# Mutations at the interface of a nanobody and a bacterial hydrolase

The starting design is a 113-residue nanobody that sits against loops and helices of its target, a bacterial hydrolase, using both its CDRs and its framework. The structures and binding effects described here may be plausible, but all are computed and none is measured.

Target sequence: MPKPPRRLEKNSIALVVIDIQQLFRPLIHEADLVIANASRLIRFADKLDIPILLTEHYPQKLGPTVTELSDLIPRVEPIEKISFSCAGDHHFMSRLKSTHREQVVLCGIETHVCVYQTARDLLEEGYQVVVAADAVSSRQVSNRNLGLAYMRDIGVQVMTSEMSFFELLRIARTDDFRTVADILKENPRPGRASPSPASRKAGA

Starting design: DVQLQASGGGSVQAGGSLRLSCVASQNISRFYSLGWYRQVPGSQRERVALINNDFIQYAGSVEGRFTISRDNAKNSIYLQMNNLKPEDSAVYYCRAKGERSYWGQGTQVTVSS

Backbone model:
């Protein structure tokens, strides 16, 4: 048996949040669950000083990142792209390389398009790539499921958000563990995700 | 080329109010994103309020206290800041984003205890 991949390490990891935008929200299977788990990933990363990259696909048409997520990271400027893969955008790659991180956790939409193509490209660039399976989705469940299955076949590690949290923490009762303890106690489920603030529209 | 002129900053006591204005040299209806950002020396610039397409967003720290608005006829973007706190002290920058991103020169807000 080949050795398992390296464990995730707090000082080696970056979080990439892909295209969780307002106009996709009503179209995506289990969007509120995806948003709840992406929120947990973002808050975990922020509290432990893990770099966060945020992308928006063509926000002129698809709108901004959902309020529940953008409000958590006002210092993170979204990287706007029209490529499906985040790695197809020069600004994204420059910023990712500047983090000096070798491990990447992906969340976002759509699993079988931007998430998949980003995961594939980052594997080719030499990154260890994890996808948070409970924080990705697609308009159709079959595309999500096949996207996850194919990503695993090509060497992407498929984990839940919680698997990644505990792998990063390793040991209970550390300062890091205590810092994120409230996040670890959350248990988002379908139809039970935290209510979002109502979206506001600009006045005409 | 688009120029943005920010104004309305100043010194106020905690609990006070200020209204920031940003006037663009061109029609602001051509931008899909209009916003206010702030920066304290030694820190990263952070988003305060944003109008993106039909959506308005606020940083959690200012929600309920700040209101962003626009007036297309005056090519102006506003930030009404109520119940100001010392931690709101910063240089405030307006931004307009379309094919390019344009920034105002900034206006200082200082909130004393």
């Amino acid at each position: 048996m080949p050795k398992p991949p390296r464990r995730l390490e707090k000082n080696s990891i970056a979080l990439v949040v892909i295209d969780i935008q307002q106009l996709f929200r009503p179209l995506i299977h289990e969007a509120d669950l995806v948003i709840a788990n992406a929120s947990r990933l973002i808050r975990f990363a922020d509290k432990l000083d893990i770099p966060i990259l945020l992308t928006e696909h063509y926000p002129q048409k698809l709108g901004p990142t959902v309020t529940e997520l953008s409000d958590l990271i006002p210092r993170v400027e979204p990287i706007e792209k029209i490529s499906f893969s985040c790695a197809g955008d020069h600004h994204f790659m420059s910023r990712l390389k500047s983090t000096h991180r070798e491990q990447v956790v992906l969340c976002g939409i759509e699993t079988h398009v931007c998430v998949y193509q980003t995961a594939r490209d980052l594997l080719e660039e030499g990154y260890q790539v994890v996808v948070a399976a409970d924080a990705v989705s697609s308009r159709q469940v079959s595309n999500r499921n096949l996207g996850l299955a194919y990503m695993r076949d090509i060497g992407v590690q498929v984990m839940t958000s919680e698997m990644s949290f505990f792998e990063l923490l390793r040991i209970a009762r550390t300062d890091d563990f205590r810092t994120v303890a409230d996040i670890l106690k959350e248990n988002p489920r379908p139809g039970r995700a935290s209510p979002s603030p109502a979206s506001r529209k600009a006045g005409a | 080329d688009v120029q943005l002129q920010a104004s309305g900053g100043g010194s106020v006591q905690a609990g006070g109010s200020l209204r920031l204005s940003c006037v663009a040299s061109q029609n602001i209806s051509r931008f899909y994103s209009l916003g206010w950002y702030r920066q304290v020396p030694g820190s990263q610039r952070e988003r305060v309020a944003l109008i993106n397409n039909d959506f308005i967003q606020y940083a959690g720290s200012v929600e309920g206290r700040f209101t962003i608005s626009r007036d297309n006829a005056k090519n102006s973007i506003y930030l009404q800041m109520n119940n100001l706190k010392p931690e709101d002290s910063a240089v405030y920058y307006c931004r307009a984003k379309g094919e390019r991103s344009y920034w105002g020169q900034g206006t200082q807000v200082t909130v004393s205890s």

Numbering runs sequentially along each chain, without an antibody scheme. In the binder's CDR2, F55 rests on target Q22, L23 and P64, while Q57 hydrogen-bonds to target T65, T67 and S70. Binder Y32, R95 and K97 meet the target's acidic pair, E77 and E80. Framework residues E46 and R47 lie by target D71, P74 and R75, and binder I56 runs along the target's tail at R200 to A202.

## Step 1: Y32F/F55Y

For this binder, Y32F/F55Y is predicted to hinder binding, and the starting design remains the parent, the best design so far. Without its hydroxyl, CDR1 residue 32 contacts target P59 and Q60 but cannot hydrogen-bond to E80. The more polar Y55 keeps target Q22 and L23 but loses P64. Either loss could matter.

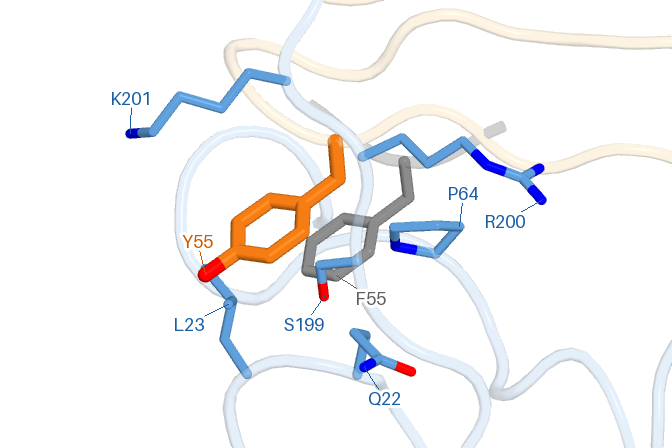
F55Y near target Q22, L23 and P64, with the old side chain gray, the new one orange and target residues blue. Throughout, dashed lines are the polar contacts of just the one model drawn; the text goes by what most predictions agree on, which may be fewer bonds.

## Step 2: S33A/D54G

Relative to the parent, S33A/D54G makes the predicted interaction stronger, and both mutations carry forward. CDR1 residue 33 has no lasting target contact in either form, and CDR2 residue 54 only grazes the target's tail. Binder N53 trades a hydrogen bond to target P59 for contact with G63, while binder R47 loses its salt bridge to target D71. These contacts do not explain the gain, though glycine may ease the CDR2 turn.

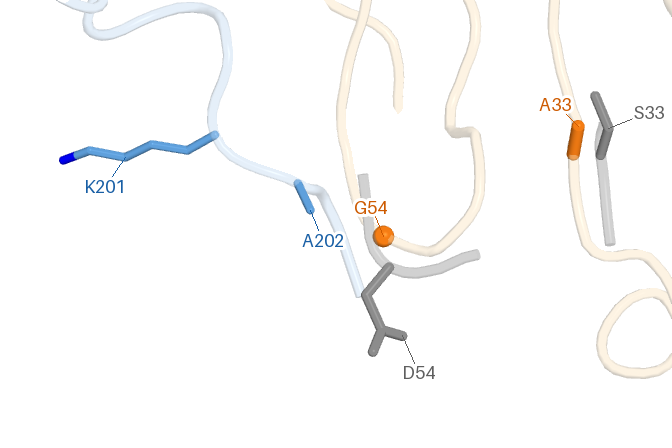
D54G and S33A, shown with target K201 and A202.

## Step 3: F55W/A59H

After F55W/A59H, the binder is expected to bind tighter, and it becomes the parent. The larger W55 ring retains target Q22, L23 and P64 and adds L62 and G63. At the end of CDR2, A59 meets only target P74, whereas H59 also lies against target D71 and hydrogen-bonds to its backbone. Both plausibly fill the interface better, but their contributions cannot be separated.

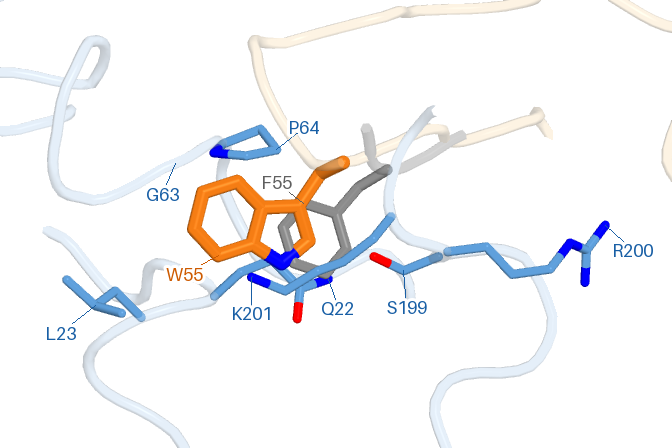
F55W beside target Q22, L23, G63 and P64.

## Step 4: I56Y/Q57T

The prediction for I56Y/Q57T is sharply reduced binding, so the parent stays. Residue 56 contacts target K201 either way. Q57 rests on target P64 and hydrogen-bonds to T67 and the T65 backbone, but the shorter threonine seems unable to span that gap. Binder H59 also loses its hold on target D71.

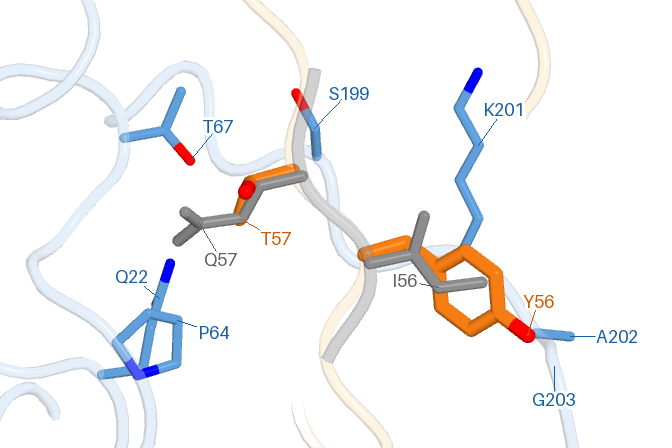
Q57T and I56Y with target Q22, P64, T67 and K201.

## Step 5: N52L/H59A

The N52L/H59A mutant looks like a setback in predicted binding and is dropped. In CDR2, leucine moves the contact of residue 52 from target G63 and P64 to P59. A59 lacks histidine's hydrogen bond and ring contacts at target D71 and P74, and binder K97 loses its salt bridge to target E77. This step alone cannot assign the cost to either mutation.

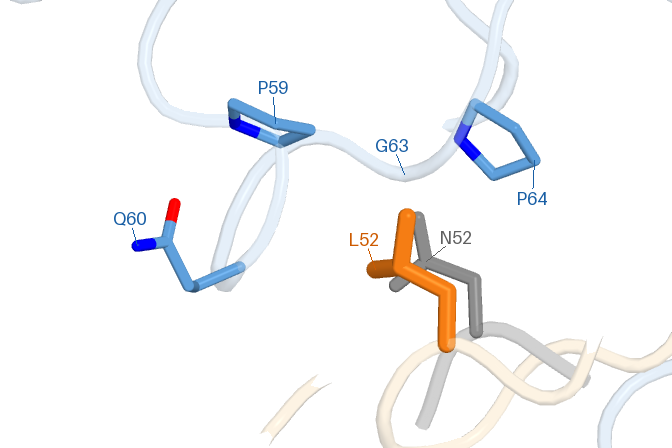
N52L among target P59, Q60, G63 and P64.

## Step 6: G54K/R95L

For this binder, G54K/R95L is predicted to hinder binding severely and is not kept. The backbone hydrogen bond from G54 to target K201 disappears, and K54 merely brushes target Q60 and K61. In CDR3, uncharged L95 cannot replace arginine's salt bridge to target E77. The binder shifts position, gaining CDR2 hydrogen bonds but losing framework links to target P74 and R75.

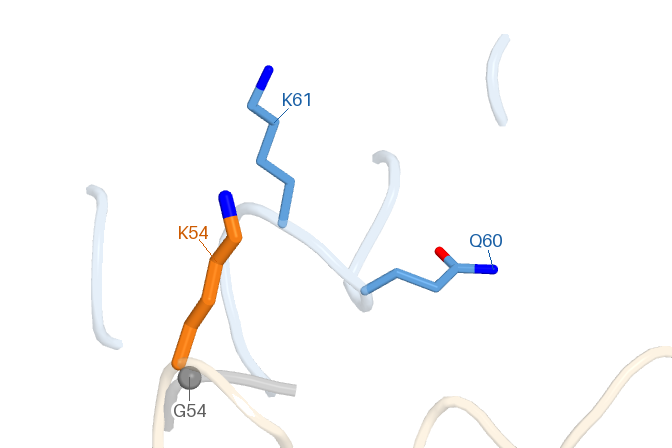
G54K near target Q60 and K61, with the old binder laid onto the new pose.

## Step 7: L50A/H59A

Relative to the parent, L50A/H59A makes the modelled interaction weaker, and neither mutation is retained. CDR2 residue L50 covers target P64, which alanine does not reach. A59 keeps target P74 but gives up D71. Both truncations remove contact surface, and new framework contacts with target S70 and R75 apparently do not compensate.

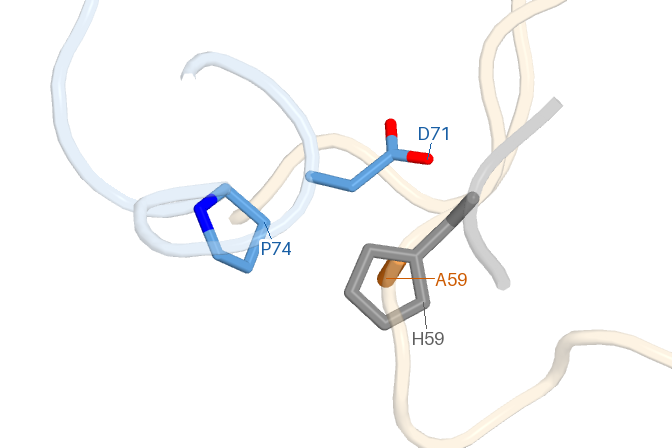
H59A beside target D71 and P74.

## Step 8: Y32T/N52V

After Y32T/N52V, the binder is expected to bind far more loosely, so the parent stands. T32 hydrogen-bonds to target Q60 but loses tyrosine's contact with P59 and its hydrogen bond to E80. V52 meets target P59 instead of G63 and P64, and binder K97 loses its salt bridge to target E77. Short, β-branched side chains may fit these sites poorly.

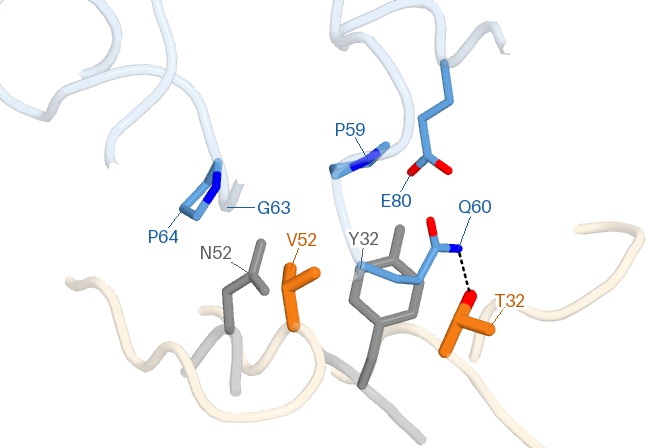
Y32T and N52V with target P59, Q60, G63, P64 and E80.

## Step 9: N52L/W55T

The prediction for N52L/W55T is a large loss of binding, and the pair is discarded. L52 contacts target P59 and P64. T55 retains only target P64 from the broad patch under tryptophan, and the binder settles differently. Removing the large ring is a plausible cause, although it is not tested alone.

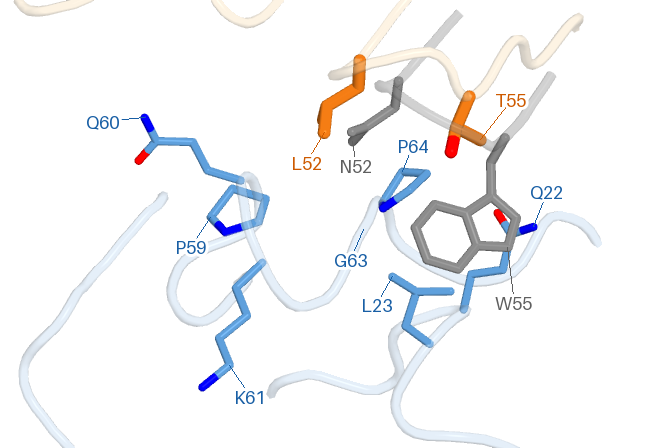
W55T and N52L near target Q22, L23, P59 and P64.

## Step 10: G54D/H59A

The G54D/H59A mutant, which restores two starting residues, looks like a major setback in predicted binding and is set aside. D54 loses glycine's backbone hydrogen bond to target K201, and A59 only skims target D71. The binder moves, breaking the backbone bond from R47 to target P74 and the contact of L50 with target P64.

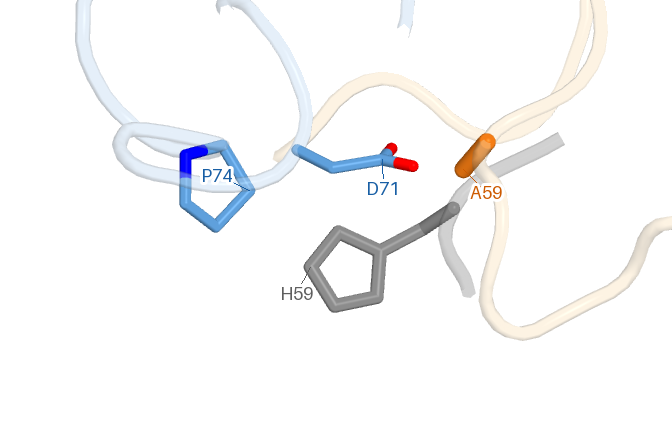
H59A with target D71 and P74.

## Step 11: N52L/Y58H

For this binder, N52L/Y58H is predicted to help binding, and it gives the new parent. L52 exchanges target G63 for P59 while keeping P64, placing a nonpolar side chain against both proline rings. CDR2 residue 58 has only marginal contact before and after. Binder Y37 gains a hydrogen bond to target E77 as binder K97 loses its salt bridge there.

N52L also appears in steps 5 and 9, so those losses may stem from its partners, H59A and W55T. Its own share of this gain remains unknown.

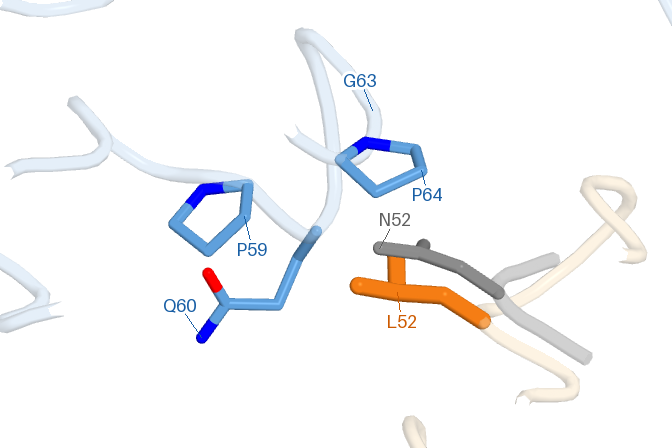
N52L beside target P59, Q60, G63 and P64.

## Step 12: G54Y/R95Y

Relative to the parent, G54Y/R95Y makes the computed interaction much weaker and is not adopted. Residue 54 has no stable target contact in either form. Y95 hydrogen-bonds to target E77 in place of the salt bridge. Together with step 6, this suggests a need for positive charge at 95, glycine at 54, or both.

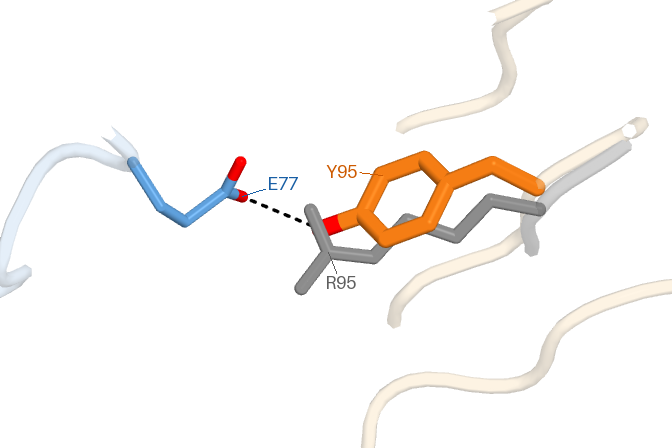
R95Y with target E77.

## Step 13: L50I/L52V

After L50I/L52V, the binder is expected to bind more loosely, so both leucines stay. I50 scarcely reaches target P64, while V52 still contacts target P59 and P64. Binder R47 gains hydrogen bonds to the target backbone, but binder Y37 loses its bond to target E77. As all these substituted side chains are nonpolar, shape and reach probably matter.

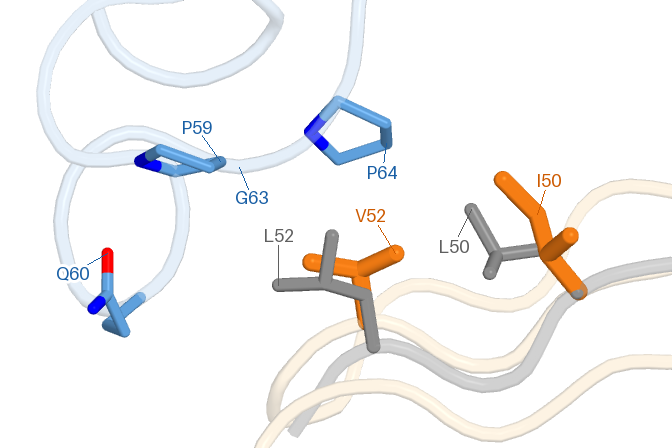
L52V and L50I near target P59, Q60, G63 and P64.

## Step 14: W55F/H59A

The prediction for W55F/H59A is greatly reduced binding, leaving the parent unchanged. F55 keeps target Q22, G63 and P64 but exchanges L23 for L62. A59 loses the hydrogen bond to target D71 and close contact with D71 and P74. This reversal of step 3 supports the value of W55 and H59 as a pair.

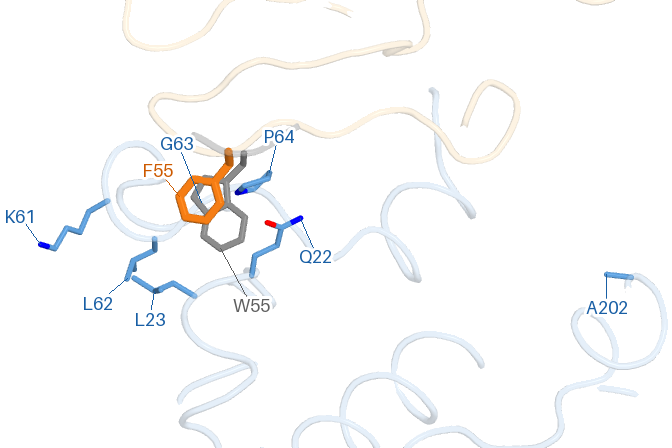
W55F among target Q22, L23, L62, G63 and P64.

## Step 15: L52I/H59N

The L52I/H59N mutant looks far worse in predicted binding and is dropped. I52 contacts the same target prolines as leucine, though binder L50 loses target P64 and binder Y37 loses target E77. N59, although polar, only grazes target D71 and P74, suggesting that histidine's reach and ring count as well as its polarity.

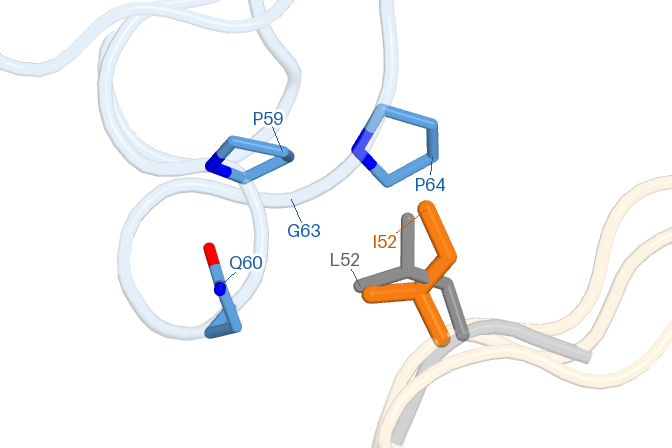
L52I with target P59, Q60, G63 and P64.

## Step 16: Y32K/K97S

For this binder, Y32K/K97S is predicted to hinder binding, and the parent is kept. K32 stays against target Q60 and forms a salt bridge to E80, while S97 in CDR3 loses lysine's bridge to that same residue. The relocated charge apparently cannot replace tyrosine and lysine engaging target E80 together.

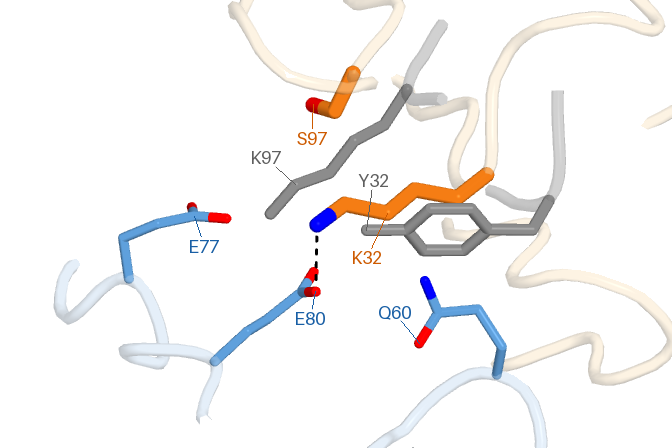
Y32K and K97S near target Q60, E77 and E80.

## Final design: S33A/N52L/D54G/F55W/Y58H/A59H

The best design comes from step 11 and includes the mutations of steps 2 and 3. It is predicted to bind far better than the starting design, and its interface is modelled with confidence.

Final sequence: DVQLQASGGGSVQAGGSLRLSCVASQNISRFYALGWYRQVPGSQRERVALILNGWIQHHGSVEGRFTISRDNAKNSIYLQMNNLKPEDSAVYYCRAKGERSYWGQGTQVTVSS

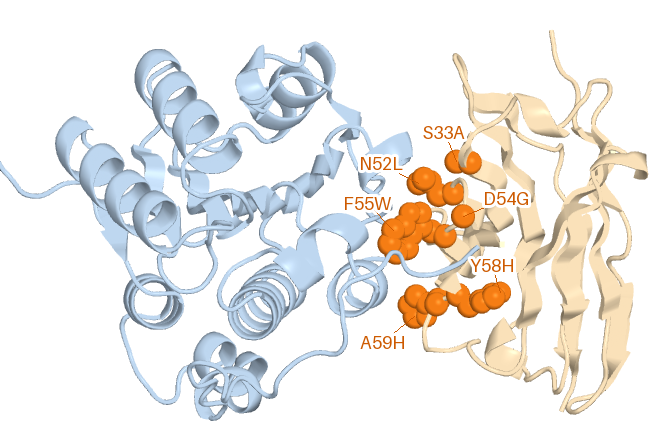
The final complex, with the target pale blue, the binder pale orange and side chains that differ from the start as orange spheres.

## What the target wants from a binder

The predictions favor nonpolar cover around target P64: leucines at binder positions 50 and 52, and tryptophan at 55 extending to target Q22 and L23. Beside this patch, they favor polar side chains that reach the target backbone, with Q57 bonding to target T65 and H59 to target D71. At the acidic pair, they favor a positive charge and a tyrosine each, with R95 and Y37 at target E77, and K97 and Y32 at target E80. Glycine is preferred at binder position 54, perhaps for loop geometry.

Designs fare worse in the predictions when they shorten binder residue 32, 55, 57 or 59, place β-branched residues at 50 or 52, replace G54, or remove the charge at 95 or 97. Because every step changes two residues, each of these preferences is an inference from paired mutations.